Engineer: The target is a DUF3658 domain-containing protein from Pseudomonadota: MSSTDALDNFILDAVDSSWQKVAMVVAKAITDQGLEFPKSEDDAEFVASRIRLLVQAGHLEAAGDVSNWRFSEIRRAAISAGAA

The starting antibody Fv, numbered sequentially along each chain, is: VH: EVQLQESGPSLVKPSQTLSLTCSVTGDSITDNILSWIRKFPGNKLEYMGYILNERLIFYHPSLKSRISITRDTSKNQHYLQLSSVTTEDTATYYCANEDDGYWGEGTLVTVSA VL: DIVLTQSPATLSVTPGDSVSLSCRASQSVSRYLHWYQQKSHESPRLLIKYASELQSGIPSRFSGSGSGTDFTLSINSVETEDFGMYFCQQLSSDLITFGGGTKLEIK

Co-folded model of the target and the binder:
Amino acid sequence: MSSTDALDNFILDAVDSSWQKVAMVVAKAITDQGLEFPKSEDDAEFVASRIRLLVQAGHLEAAGDVSNWRFSEIRRAAISAGAA
Amino acid sequence: EVQLQESGPSLVKPSQTLSLTCSVTGDSITDNILSWIRKFPGNKLEYMGYILNERLIFYHPSLKSRISITRDTSKNQHYLQLSSVTTEDTATYYCANEDDGYWGEGTLVTVSA
Amino acid sequence: DIVLTQSPATLSVTPGDSVSLSCRASQSVSRYLHWYQQKSHESPRLLIKYASELQSGIPSRFSGSGSGTDFTLSINSVETEDFGMYFCQQLSSDLITFGGGTKLEIK
């Protein structure tokens, strides 16, 4: 499992169906001793970038513009509704 | 129920450092985003910053050179320091819990010679 | 800075009246707008998140609407406990700012 895959899994495991602060998920990730981050980047901004990608990919839902991650919220995206 | 109480001096001289404490009961501060807001005479509010933990702290850009927000999880407290104060820093200072949207009662700090 | 302009500055009503309070942003804040209440001698508290999401424990007579630049807090059938100050807060990608407030007072 790549270090990027490990971080993405950490994010997905930390986020449930309830709205929660992006900044709190970032804070938890950057203080986790088992995660590795690129040396050339700010750790918090790197985590925030993965969260944006997970929102773009449809795994997470954002309350507002996730580019303002210090003040925005996320939750697990709803799986499509069943057959109507 | 989460409760927040600000404490500290009510009078500070210009050029000194303002130091305030927020004491939190009813929940652990490690599980919450705690912020500082101030209300100037005339009812104008200014968001000063927040702390999640020692590696993730936000400061208002206009205050960044003078502000420090820290915490002590063993005491369930977080702290505001604002250095080099002037009379324009006279305000009522609040701490707040971002998750619940409750603020403390506020403490008036007057900066005067 | 994004300026939030609240109107009216003061609104005098009789208990049982329904009211609307306005918050207008100088530029779009999308849905990143919260509403707070502060009663006399009490701490401020959050009523509405993200323009329209009622905070847990807040009575359903409160509601919020709007997006972009124009936002409304509505109180259906004002109760005596509702009198006090109401202010809006925006949380867009710019600096967090607050409105000047609307005082809701008994007529």

Analyst: All structures and changes in binding here are computed, not measured.

Engineer: What does heavy Leu56→His + light Tyr50→Lys do?

Analyst: It comes out behind in the prediction. Heavy Leu56 in CDR-H2 lies against target Ala23, Val26, Ala27 and Trp69, while light Tyr50 in CDR-L2 meets Ala63 and hydrogen-bonds to Glu73. The variant cannot be placed reliably. Losing either nonpolar surface could be responsible.

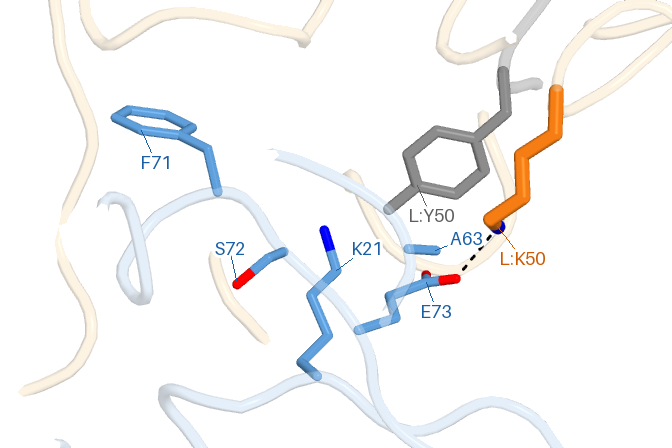
Light Tyr50→Lys near target Ala63 and Glu73, with the old side chain gray, the new one orange and target residues blue. The close-ups each come from a single predicted structure, whose polar contacts are dashed; the text follows the consensus of the predictions, so the two can differ.

Engineer: And light Arg31→Asn + Ser92→Gly?

Analyst: This design comes out ahead and becomes the template. In CDR-L1, Arg31 has no steady contact, whereas Asn grazes target Gly64. Position 92 in CDR-L3 skims target Asn68 before and after. Such faint contacts do not explain the predicted gain.

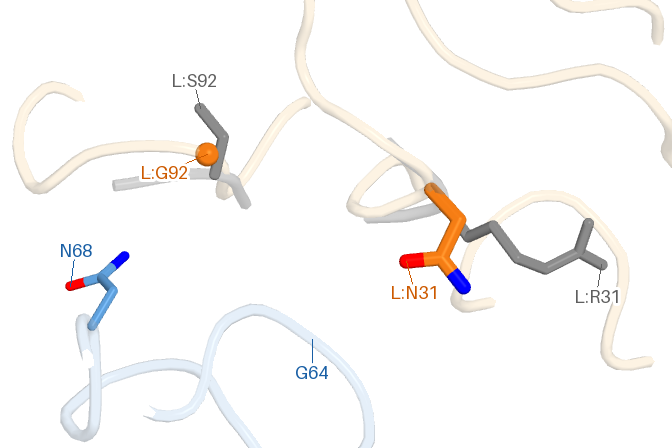
Light Arg31→Asn + Ser92→Gly beside target Gly64 and Asn68.

Engineer: What about light Ser93→Thr + Asp94→Ser?

Analyst: The prediction puts it far behind. Both original CDR-L3 residues only brush target Asn68, with Asp94 also near Phe71, yet the variant has no dependable placement. An effect on loop shape is possible, but the contacts give no answer.

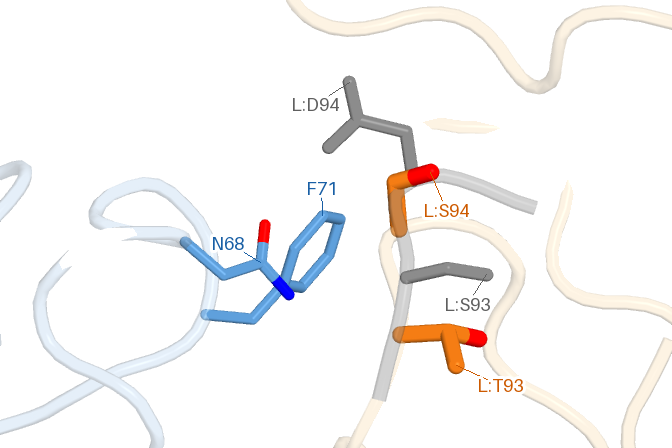
Light Ser93→Thr + Asp94→Ser near target Asn68 and Phe71.

Engineer: Suppose we take light Tyr32→Phe.

Analyst: That falls behind the template. This CDR-L1 tyrosine hydrogen-bonds to the backbone of target Gly64 and Asp65. Phe rests against Ala63 and Gly64 but lacks the hydroxyl, and those bonds vanish. Light Ser93 gains a backbone bond to target Asn68, apparently too little to compensate.

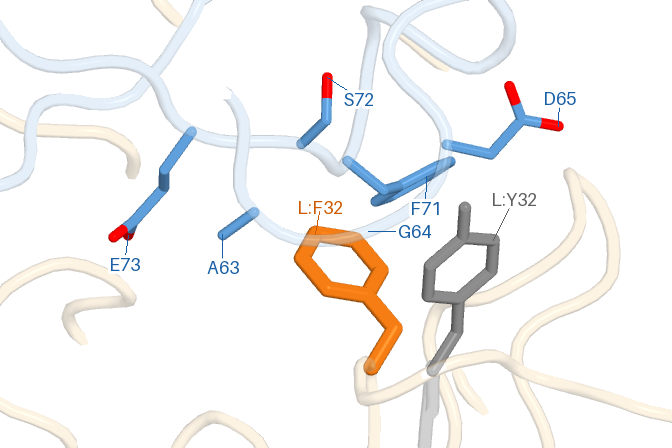
Light Tyr32→Phe with target Ala63, Gly64 and Asp65.

Engineer: How does light Gly92→Asn fare?

Analyst: It also comes out behind. A glancing contact with target Asn68 gives way to one with Asp65, which leaves the predicted loss unexplained.

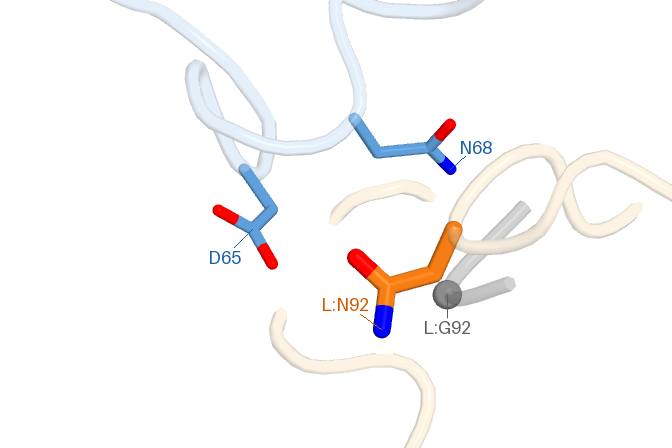
Light Gly92→Asn near target Asp65 and Asn68.

Engineer: And heavy Leu52→Phe + light Asp94→Trp?

Analyst: The pair lands behind, with an uncertain binding mode. Heavy Leu52 in CDR-H2 fits against target Ala23, Met24 and Ala27 on a helix, while light Asp94 is peripheral. Both replacements add bulk, so crowding is plausible at either site.

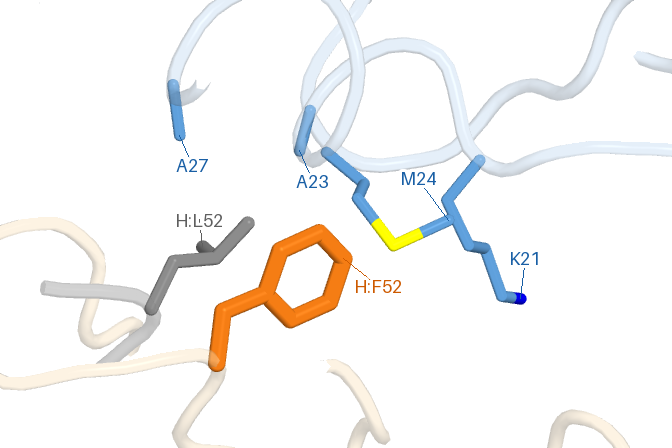
Heavy Leu52→Phe facing target Ala23, Met24 and Ala27.

Engineer: What happens with light Leu91→Thr?

Analyst: It comes out ahead in the prediction and is carried forward. Thr keeps this CDR-L3 position's backbone bond to target Asn68 and its contact with Phe71. Nearby, light Tyr32 gains hydrogen bonds to target Ser72 and the Asn68 backbone. The smaller side chain may let that tyrosine settle into the target loop.

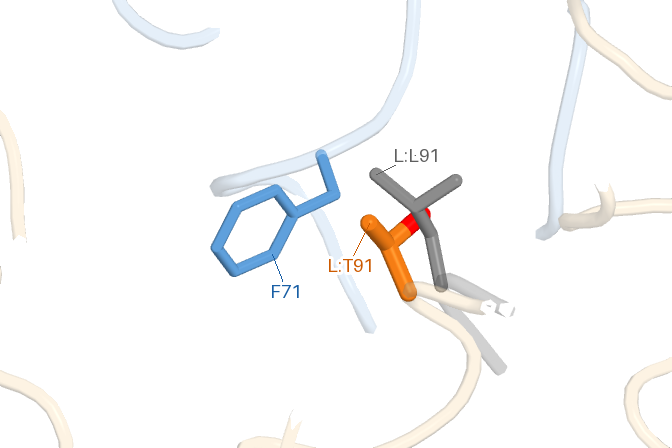
Light Leu91→Thr beside target Phe71.

Engineer: What about heavy Arg55→Gly + Glu98→Asn?

Analyst: That design drops far behind, and its position on the target is unresolved. Arg55 in CDR-H2 forms a salt bridge with target Asp43, bonds to the Ile30 backbone and lies along Ile30 and Thr31. Gly has no side chain for that work. Glu98 in CDR-H3 only grazes target Lys21, so the arginine is the likelier loss, though the pairing prevents certainty.

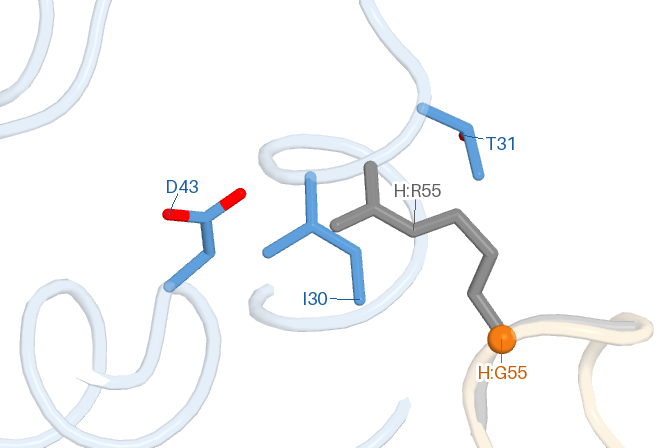
Heavy Arg55→Gly with target Ile30, Thr31 and Asp43.

Engineer: And light Tyr50→Lys alone?

Analyst: Far behind in the prediction, with no trustworthy placement. The tyrosine now covers target Ala63, Gly64, Ser72 and Glu73 and bonds to the Phe71 backbone. Lys could in principle pair with Glu73, but a flexible charged chain seems a poor substitute for that broad ring.

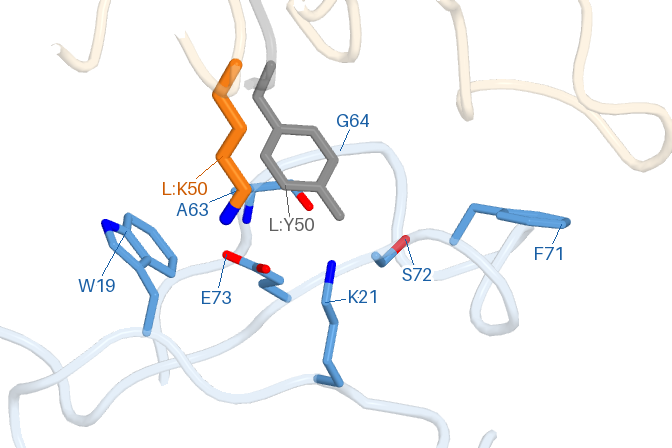
Light Tyr50→Lys, laid onto the earlier design's pose, near target Ala63, Phe71 and Glu73.

Engineer: How about heavy Asn32→Tyr + Leu52→Val?

Analyst: This comes out far ahead and becomes the template. Position 32 in CDR-H1 still only skims target Met24, and Val52 keeps the contacts with Ala23, Met24 and Ala27. Heavy Ile33, Tyr50 and Leu56 now reach target Ala23 too. The shorter valine may let the helix nestle closer, but the credit belongs to the pair.

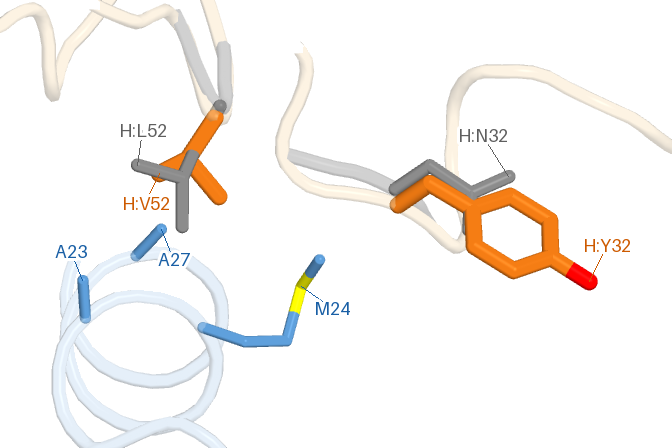
Heavy Asn32→Tyr + Leu52→Val beside target Ala23, Met24 and Ala27.

Engineer: What does light Tyr50→Asp give?

Analyst: A design that trails the template. The ring's contacts disappear, and Asp puts a negative charge near target Glu73, where repulsion is expected. Light Tyr32 also loses target Asn68. Since Lys fares poorly too, the missing tyrosine probably matters beyond charge.

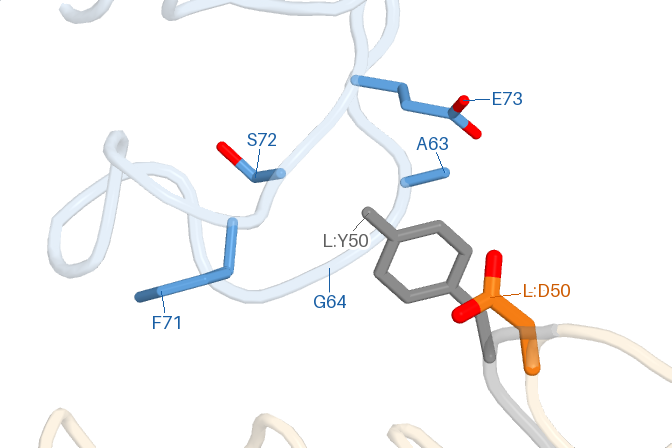
Light Tyr50→Asp near target Ala63, Ser72 and Glu73.

Engineer: And heavy Glu98→Phe + light Tyr50→Arg?

Analyst: The prediction leaves it far behind. Heavy Phe98 meets target Lys21 and Phe71, but the backbone bond that Glu98 makes to Lys21 in this template is gone. Light Arg50 merely brushes target Ala63, and heavy Tyr47 loses target Phe71. This fits a need for light Tyr50, though both substitutions may contribute.

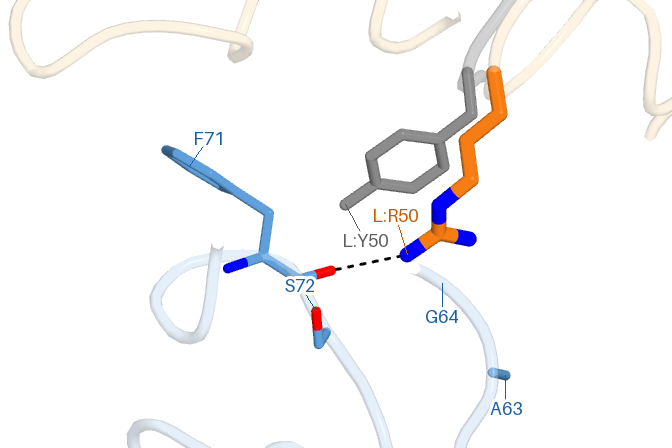
Light Tyr50→Arg near target Ala63 and Phe71, with the old binder laid onto the new pose.

Engineer: What about light Tyr32→Asp?

Analyst: It comes out about level, so the template stays. Tyr hydrogen-bonds to target Gly64, Asp65, Ser67, Asn68 and Ser72. Asp retains contact with Gly64 and bonds to the Asp65 backbone, despite their like charges. The contacts do not explain why shedding so much costs so little.

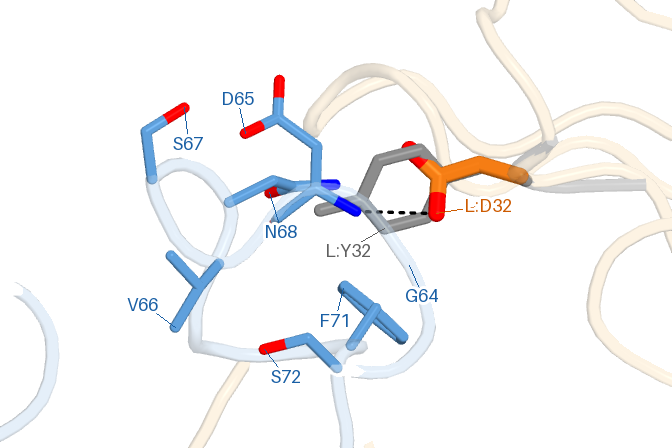
Light Tyr32→Asp with the target loop from Gly64 to Ser72.

Engineer: And light Tyr32→Gln + Gly92→His?

Analyst: Again roughly even, and not carried forward. Gln only leans on target Gly64, while His92 gains a backbone bond to target Asn68. That might offset some loss, but the tyrosine's network looks dispensable in this template.

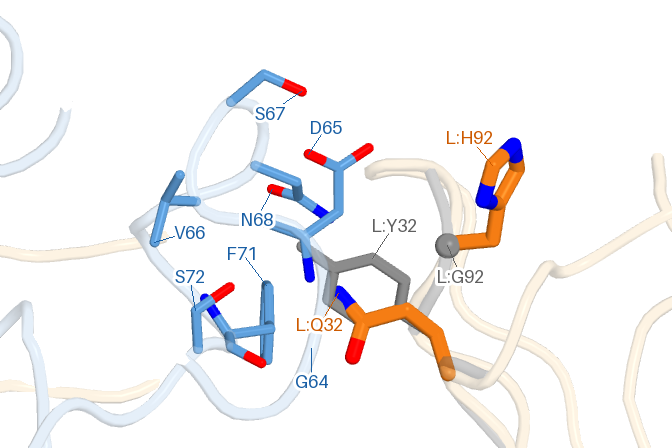
Light Tyr32→Gln + Gly92→His near target Gly64 and Asn68.

Engineer: How does heavy Val52→Leu + light Tyr32→Lys do?

Analyst: It falls far behind. Light Lys32 still bonds to target Asp65, Asn68 and Ser72. Heavy Leu52 meets the same helix residues as Val, but heavy Ile33 and Tyr50 lose target Ala23, and heavy Glu98 loses its bond to Lys21. That supports a snugger fit with valine without isolating it.

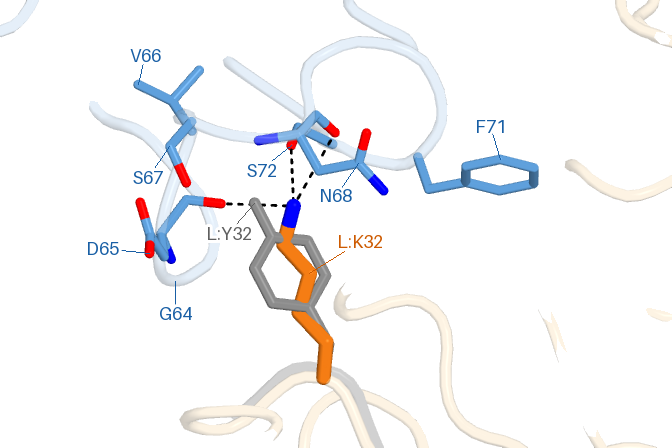
Light Tyr32→Lys beside target Asp65, Asn68 and Ser72.

Engineer: What about heavy Ile33→Tyr + light Tyr32→Ile?

Analyst: This one is also far behind in the prediction. In CDR-H1, the larger Tyr33 keeps target Lys21 and Met24 but loses Ala23. Light Ile32 touches only target Ala63, and its side chain cannot hydrogen-bond. Light Tyr50 loses its bond to target Phe71 as well, so the fit seems disturbed on both chains.

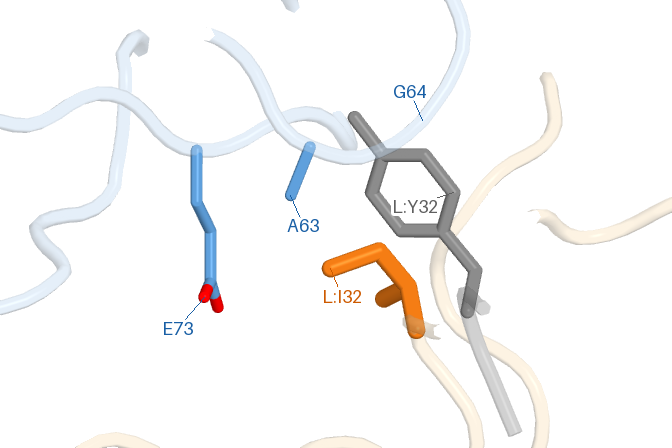
Light Tyr32→Ile near target Ala63 and Gly64, with the old binder laid onto the new pose.

Engineer: And light Ser93→Thr alone?

Analyst: It is about even with the template, which stays. Either residue just grazes target Asn68. This points toward light Asp94→Ser as the trouble in the earlier pair, although the template has since changed.

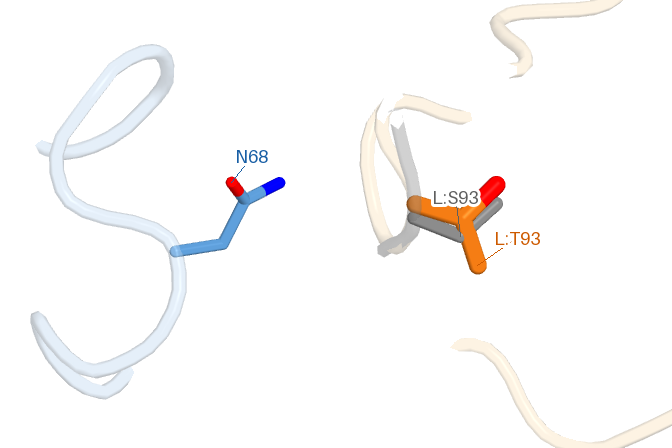
Light Ser93→Thr beside target Asn68.

Engineer: What does heavy Asn53→Thr + light Tyr32→Ile do?

Analyst: It comes out behind. Heavy Asn53 in CDR-H2 bonds to the backbone of target Ala27, whereas Thr only skims Ala27 and Thr31. Light Ile32 rests on target Gly64 and Asp65 without hydrogen bonds. Either loss of polar contact could account for it.

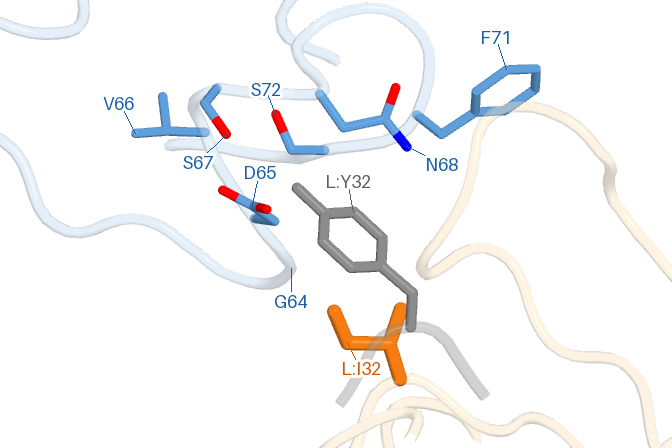
Light Tyr32→Ile near target Gly64 and Asp65.

Engineer: Which design is best overall?

Analyst: The one with heavy Asn32→Tyr + Leu52→Val and light Arg31→Asn + Leu91→Thr + Ser92→Gly. It comes out far ahead of the start in the prediction, with a confidently modelled interface: VH: EVQLQESGPSLVKPSQTLSLTCSVTGDSITDYILSWIRKFPGNKLEYMGYIVNERLIFYHPSLKSRISITRDTSKNQHYLQLSSVTTEDTATYYCANEDDGYWGEGTLVTVSA VL: DIVLTQSPATLSVTPGDSVSLSCRASQSVSNYLHWYQQKSHESPRLLIKYASELQSGIPSRFSGSGSGTDFTLSINSVETEDFGMYFCQQTGSDLITFGGGTKLEIK

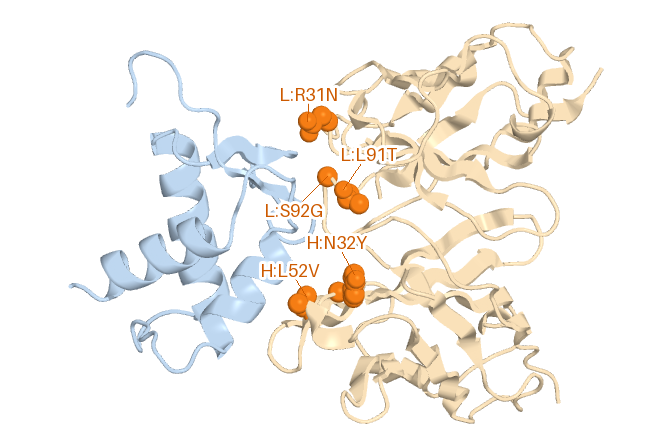
The final complex, with the target pale blue, the binder pale orange and side chains that differ from the start as orange spheres.

Engineer: So what does this target want from a binder?

Analyst: Against the target helix around Ala23 and Ala27, the predictions favor modest aliphatic side chains: heavy Ile33, Leu56 and Val52, the last arriving with heavy Tyr32. Heavy Asn53 and Arg55 add backbone hydrogen bonds, and the arginine pairs with target Asp43.

Target Phe71 sits among heavy Tyr47, Tyr50 and Phe58 and light Ile96 and Thr91, where Thr is preferred to Leu. Beside target Glu73, the predictions favor tyrosine at light 50, with light Lys49 supplying the salt bridge. Light 32 tolerates Asp, or Gln alongside His92, although nothing tried there beats Tyr.

They disfavor either charge at light 50 and purely nonpolar residues at light 32. Extra bulk at heavy 33 or 52 and replacing heavy Arg55 or light Asp94 also look risky, though that evidence comes only from paired substitutions.